Q: How does this 94-residue minibinder sit on its target, a bacterial DUF7832 domain-containing protein?

Target: MAIDRIDWHSGAENFPADLPLEAGGTHIGMFIAWVINNNLEGVLHQTDSPESVGKVKSRQMTGTEFLIKECDEKFWEDDLNPEGFEFAKHYYESNAYYGDYEAALVTTEPTLYHVQDTWENYNKLSPYIDFAFKKWRKAKSKRWWQFW

Starting binder: SNLSASEELPIIRRLKSEVVEEIREAMAYTEETLAALEEAAKSAGGGEELEALERAQDEVYKSSRQTVVTLLSTKRRLLAAEQEAEAEIAAENQ

Structure prediction before any mutation:
């Protein structure tokens, strides 16, 4: 099943009429950019979309542009490798990511969807995701060790 | 129409607390509903029944994302209103 989709936002009654439909995907795209920058993308993208993966890593393409071009505007489990999906279940599906996105970027904007799809905004957001990932990885490793 | 900051602040704090609880309740509902749909999918004979269950799962995820965006926006506005009221009270006490 999809983790998130642009049309779940752009099709909602409360979506701002002054924004292009793609604005429903900026928060999704920023997470995907972080995934790719941390080598957590799925094998599908490594085999079928290696040029676009490289463009995201070199900041020639945003994660939102990747979502549109390579993911058909839908963020799926298969867009992630197994570790990436476990993290997304913990962090994205719990809506902890939405909380961090709001805190990092939606300080003066009218809505979450008004955040501009820029690498400057990504740089403000990515430390929040980094912290969440490191915390999750540490907790996961501690449980494994204690089991043994 | 024009409540003082001292009169507004407890109302803002109560509304903020209610929104935080709505977020928790919405997440709990989503988790419970998805678990029930997953269990039903294990018993499905396939075909139309399984496809209907998968569509229901998609609708639950869609509703969850739309709801959390709305509630977080409301929470952010209430936090800003709280900070403004607190600053006004502090200014009045000087």
């Amino acid at each position: 099943m999809a983790i998130d989709r642009i049309d779940w936002h752009s099709g909602a009654e409360n979506f701002p009429a002054d924004l292009p439909l793609e604005a429903g995907g900026t928060h999704i795209g920023m997470f995907i950019a972080w995934v790719i920058n941390n080598n957590l993308e799925g094998v599908l993208h490594q085999t079928d979309s290696p040029e676009s993966v490289g463009k995201v890593k070199s900041r020639q393409m945003t994660g939102t542009e990747f979502l549109i071009k390579e993911c058909d505007e839908k963020f799926w489990e298969d867009d992630l490798n197994p570790e990436g999906f476990e993290f997304a279940k913990h962090y994205y599906e719990s809506n902890a990511y939405y909380g961090d996105y709001e805190a990092a970027l939606v300080t003066t904007e009218p809505t979450l969807y008004h955040v501009q799809d820029t690498w400057e905004n990504y740089n403000k957001l990515s430390p929040y995701i980094d912290f969440a990932f490191k915390k999750w990885r540490k907790a996961k490793s501690k449980r494994w060790w204690q089991f043994w | 129409s024009n409540l003082s900051a001292s009169e507004e602040l407890p109302i803002i704090r109560r509304l903020k607390s209610e929104v935080v609880e709505e977020i928790r309740e919405a997440m709990a509902y989503t988790e419970e509903t998805l678990a029930a749909l997953e269990e039903a999918a294990k018993s499905a004979g396939g075909g139309e029944e399984l496809e209907a269950l998968e569509r229901a799962q998609d609708e639950v995820y869609k509703s969850s994302r739309q709801t959390v965006v709305t509630l977080l926006s409301t929470k952010r506005r209430l936090l800003a209103a709280e900070q403004e009221a607190e600053a006004e009270i502090a200014a009045e006490n000087q």

A: It lies along its second helix. Binder Tyr61 and Lys62 rest against target Trp8, while binder Arg65, Val68, Val69 and Leu72 surround target Tyr98. Farther along, binder Arg76 pairs with target Glu102. All structures and binding changes here are computed, not measured.

Q: With that as the template, does p.Arg65Glu improve binding, or is it a liability?

A: It is a severe predicted liability. Binder Arg65 hydrogen-bonds to the target's Ile3 backbone and Asn95 and touches its Asp4, Trp8 and Tyr98. With glutamate, no reliable pose emerges, perhaps because target Asp4 repels the new negative charge.

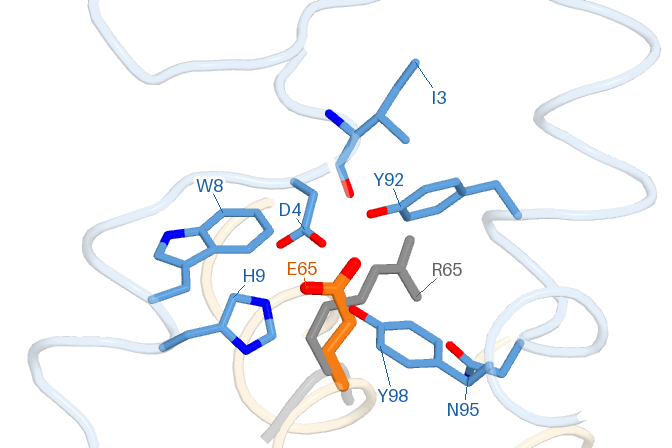
Binder p.Arg65Glu, with the old side chain gray, the new one orange, and target residues including Asp4 and Tyr98 blue. Here and below, any dashes link polar atoms that lie close in one sampled model; the text counts only contacts that most of the models share.

Q: True or false: p.Gln57Arg would favor binding.

A: True, the predictions say, and this becomes the template. Binder Gln57 only grazes target Met1. Arginine lies against it, hydrogen-bonds to the target's Ala2 backbone and forms a salt bridge with target Glu93. Its reach and positive charge probably let it tie these sites together.

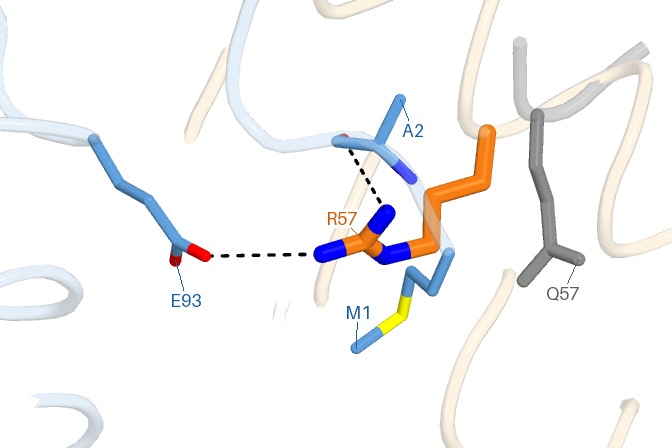
Binder p.Gln57Arg beside target Met1, Ala2 and Glu93.

Q: Which binds more tightly, p.Tyr61Leu/p.Val68Met or the template?

A: The variant is predicted to, and both mutations carry forward. Binder Leu61 keeps tyrosine's contact with target Trp8 but gives up its hydrogen bond to target Glu93. Binder Met68, like valine, meets target Asn95 and Tyr98. The nonpolar surfaces may fit better, though neither mutation can be credited alone.

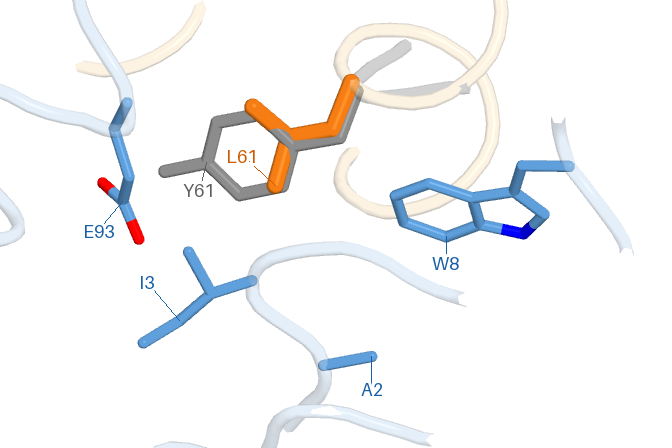
Binder p.Tyr61Leu beside target Trp8 and Glu93.

Q: After p.Lys62Phe/p.Arg65Leu, does binding go down?

A: Yes, predicted binding falls sharply. Binder Phe62 still touches target Trp8. Binder Leu65 meets target His9 and Tyr98 but cannot reproduce arginine's hydrogen bonds or its salt bridge to target Asp4. Contacts with target Ala12, Asn14 and Tyr113 also disappear, suggesting that the helix sits less snugly.

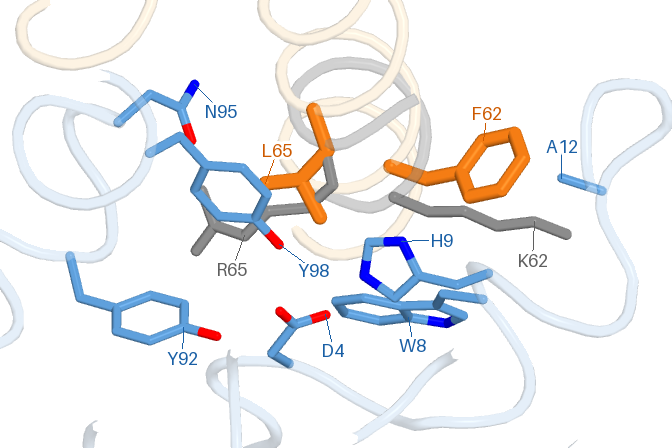
Binder p.Lys62Phe/p.Arg65Leu among target Asp4, Trp8, His9 and Tyr98.

Q: Is p.Thr30Lys/p.Arg76Ser predicted to strengthen or weaken binding?

A: It is predicted to weaken it greatly. On the binder's first helix, Lys30 hydrogen-bonds to the backbone of target Glu93, which threonine hardly reaches. Binder Ser76, however, has just a hydrogen bond to target Glu102, replacing arginine's salt bridge and its contacts with target Val106, Glu109 and Pro110. That loss likely dominates.

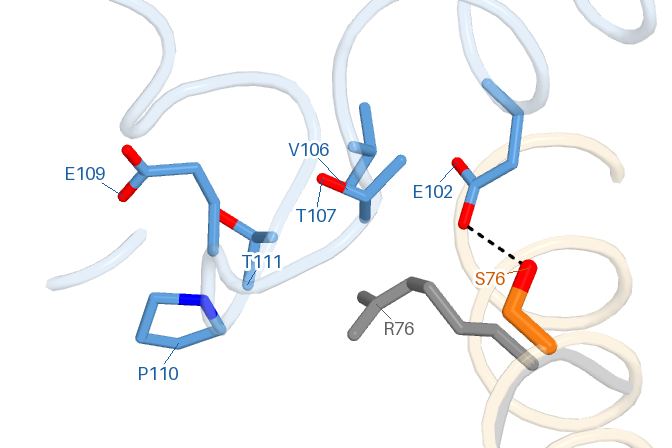
Binder p.Arg76Ser near target Glu102, Val106, Glu109 and Pro110.

Q: Does p.Leu61Met/p.Arg76His help binding or hurt it?

A: Neither; the prediction is neutral, so the template stays. Binder Met61 keeps target Trp8 and adds target Ile3 and Glu93. Binder His76 loses the salt bridge but holds the target's loop, hydrogen-bonding to its backbone at Val106 and Glu109. Gains and losses may cancel.

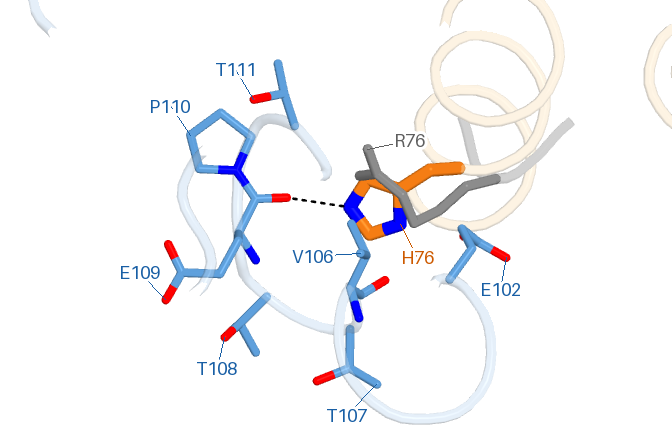
Binder p.Arg76His near target Glu102, Val106, Thr107 and Glu109.

Q: True or false: p.Glu54Thr/p.Asp58Glu would favor binding.

A: False; computed binding is about the same, and neither mutation is kept. Binder position 54 touches target Met1 either way. Binder Glu58 stays against target Trp8 and adds a hydrogen bond to the target's Ala2 backbone, without evident net benefit.

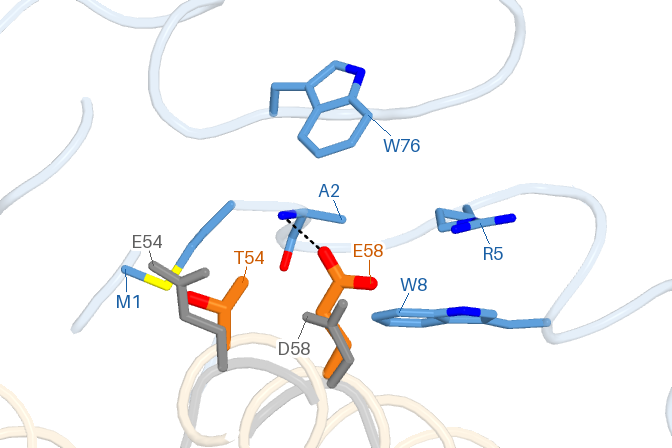
Binder p.Glu54Thr/p.Asp58Glu beside target Met1, Ala2 and Trp8.

Q: Compare p.Arg57Leu/p.Val69Phe with the template: which holds the target more tightly?

A: The template does, in the predictions. Binder Leu57 retains target Met1 but loses the polar links to target Ala2 and Glu93. Binder Phe69 keeps valine's partners and adds target His9, His27 and Tyr101. Either that extra packing cannot make up for the arginine, or the ring crowds the site.

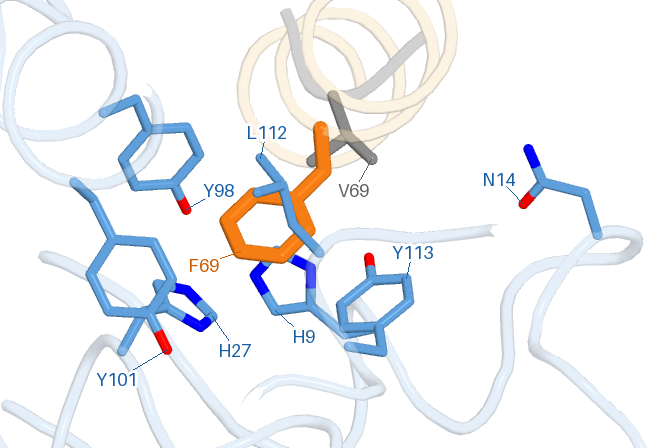
Binder p.Val69Phe among target His9, His27, Tyr98, Tyr101 and Tyr113.

Q: Does binding drop with p.Ser64His/p.Val69Gly?

A: Yes, it is expected to drop steeply, and the binder has no dependable placement. In the template, binder Ser64 hydrogen-bonds to target Asn95, and binder Val69 nestles against target Tyr98, Leu112 and Tyr113. Histidine may be too bulky, while glycine removes packing surface and tends to loosen helices.

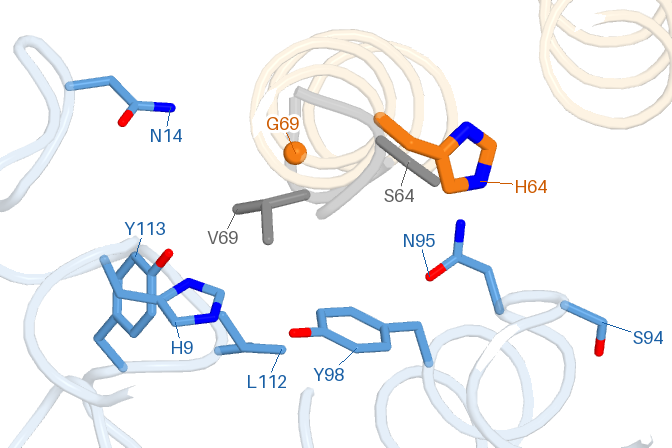
Binder p.Ser64His/p.Val69Gly laid onto the template's pose, near target Asn95, Tyr98 and Tyr113.

Q: Should p.Arg57Lys/p.Lys62Val strengthen or weaken binding?

A: The prediction is much weaker binding. Binder Lys57 keeps the positive charge but none of arginine's steady contacts, and binder position 62 exchanges target Trp8 for target Phe131. Charge alone may be insufficient at 57, although this round cannot separate the mutations.

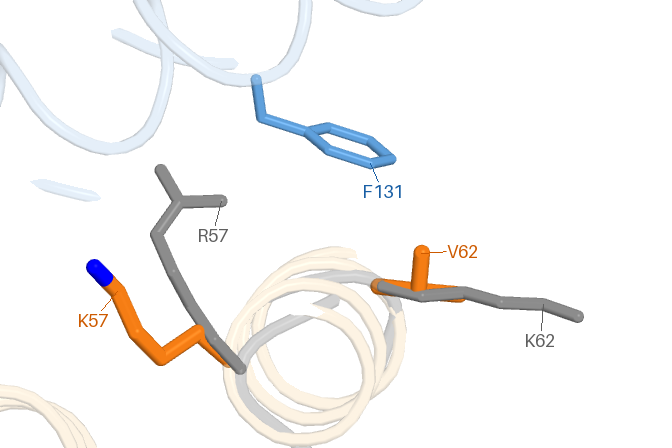
Binder p.Arg57Lys/p.Lys62Val with target Phe131, the template laid onto the new pose.

Q: Is p.Thr30His/p.Thr70Ser an improvement or a liability?

A: Neither; modelled binding stays about level, and the template stands. Binder His30 gains a hydrogen bond to the target's Glu93 backbone, while binder Ser70 loses threonine's bond to target Asn14, possibly an even trade.

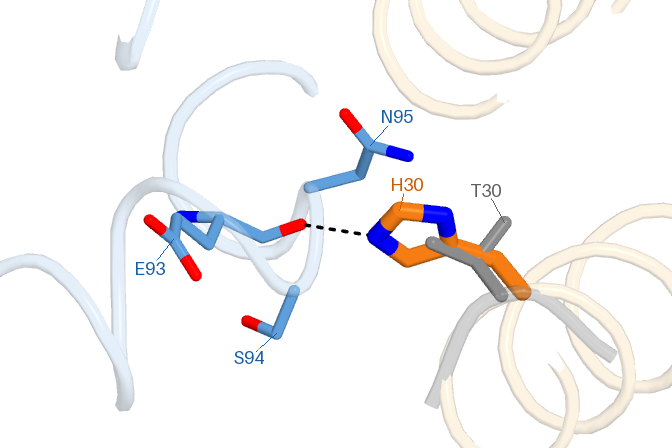
Binder p.Thr30His beside target Glu93, Ser94 and Asn95.

Q: True or false: relative to the template, p.Arg57Phe would favor binding.

A: False; it is predicted to disfavor binding strongly, leaving no trustworthy pose. A phenyl ring can supply neither arginine's hydrogen bond to target Ala2 nor its salt bridge to target Glu93. Since this mutation comes alone, it points directly to the importance of binder Arg57.

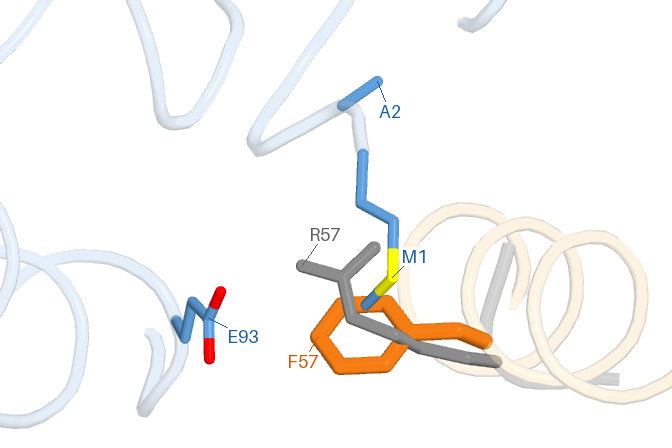
Binder p.Arg57Phe laid onto the template's pose, near target Met1, Ala2 and Glu93.

Q: Between p.Glu31Val/p.Arg65Ser and the template, which binds more tightly?

A: The variant, as computed, and it becomes the template. Binder Val31 rests on target Ser94, whereas glutamate has no stable contact, and binder Leu34 and Leu61 now touch target Glu93. Binder Ser65 gives up arginine's whole polar network, keeping only target Tyr98. Closer packing may compensate, but the contacts don't fully explain the gain or assign it to either mutation.

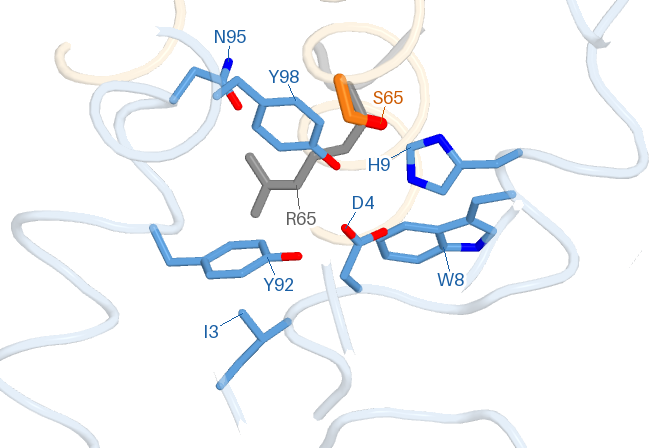
Binder p.Arg65Ser among target Ile3, Asp4, Asn95 and Tyr98.

Q: After p.Glu54Val/p.Arg57Phe, is binding lower?

A: Yes, far lower by prediction, with no convincing placement. In the template, binder Glu54 and Arg57 both touch target Met1, and the arginine also holds target Ala2 and Glu93. Phenylalanine alone does similar damage in the previous template, so valine's effect is unclear.

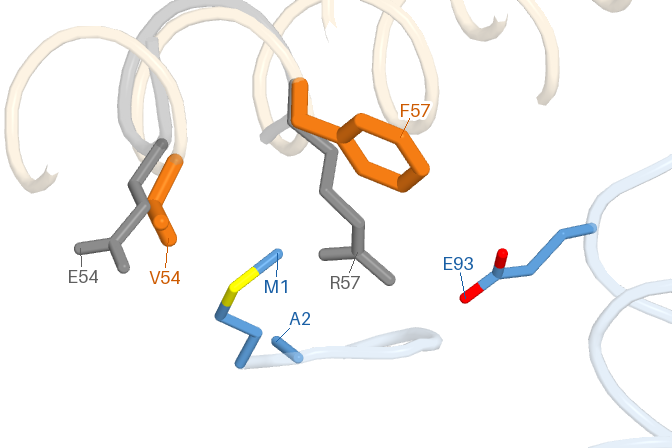
Binder p.Glu54Val/p.Arg57Phe laid onto the template's pose, near target Met1, Ala2 and Glu93.

Q: Is p.Lys62Ala/p.Ser65Gly expected to strengthen or weaken binding?

A: It is expected to weaken it severely, and the pose becomes uncertain. The mutations trim the side chains that meet target Trp8 and Tyr98, respectively. That plausibly leaves both rings less covered, and glycine may also destabilize the helix.

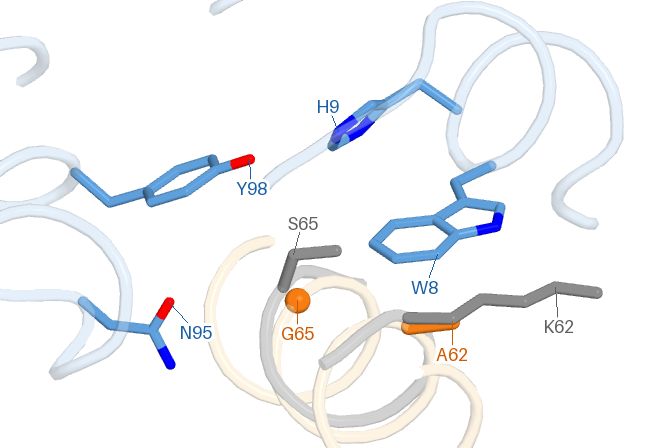
Binder p.Lys62Ala/p.Ser65Gly laid onto the template's pose, near target Trp8 and Tyr98.

Q: Does p.Ser65Leu/p.Leu72Glu improve binding, or is it a liability?

A: It is a major predicted liability. Binder Ser65 and Leu72 both touch target Tyr98, with the leucine also against target Gly99 and Glu102. In the variant the binder shifts, and neither replacement keeps a steady contact. Glutamate probably suits this patch poorly, being charged like target Glu102, and leucine at 65 may contribute.

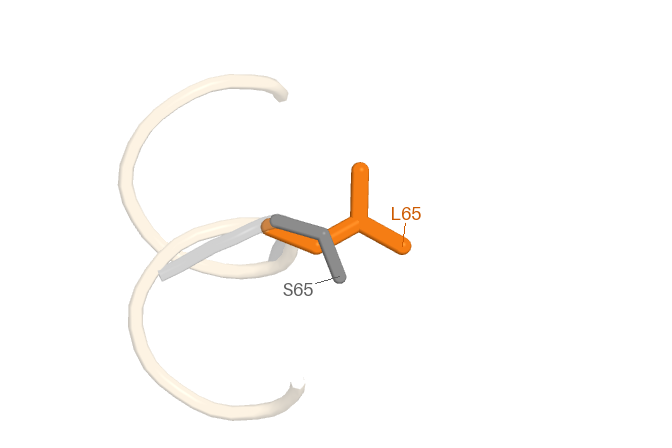
Binder p.Ser65Leu, with the template laid onto the new pose.

Q: Which design ranks best overall?

A: The one carrying p.Glu31Val/p.Gln57Arg/p.Tyr61Leu/p.Arg65Ser/p.Val68Met. Its predicted binding is far better than the starting design's, and its interface is modelled with confidence.

Its sequence: SNLSASEELPIIRRLKSEVVEEIREAMAYTVETLAALEEAAKSAGGGEELEALERARDEVLKSSSQTMVTLLSTKRRLLAAEQEAEAEIAAENQ

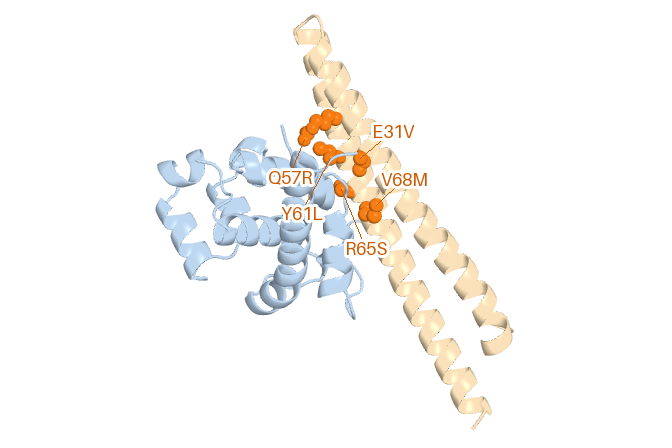
The whole complex, target pale blue and binder pale orange, with side chains that differ from the start as orange spheres.

Q: What does this target want from a binder?

A: The predictions favor a helix with a polar anchor at each end of its contact face. Binder position 57 wants arginine, linking target Met1, Ala2 and Glu93. Position 76 appears to need a side chain that reaches the target's loop backbone: arginine does, and histidine is tolerated alongside binder Met61.

Between the anchors, they favor binder Leu61 and Lys62 against target Trp8, and nonpolar binder Met68, Val69 and Leu72 around target Tyr98. A small serine suits binder position 65, at least together with Val31 on the first helix.

They disfavor phenylalanine at binder position 57 and glutamate at 65. Less certainly, since these come from paired mutations, they also warn against leucine or lysine at 57, replacing Lys62, leucine at 65, glycine within the contact helix, glutamate at 72 and serine at 76.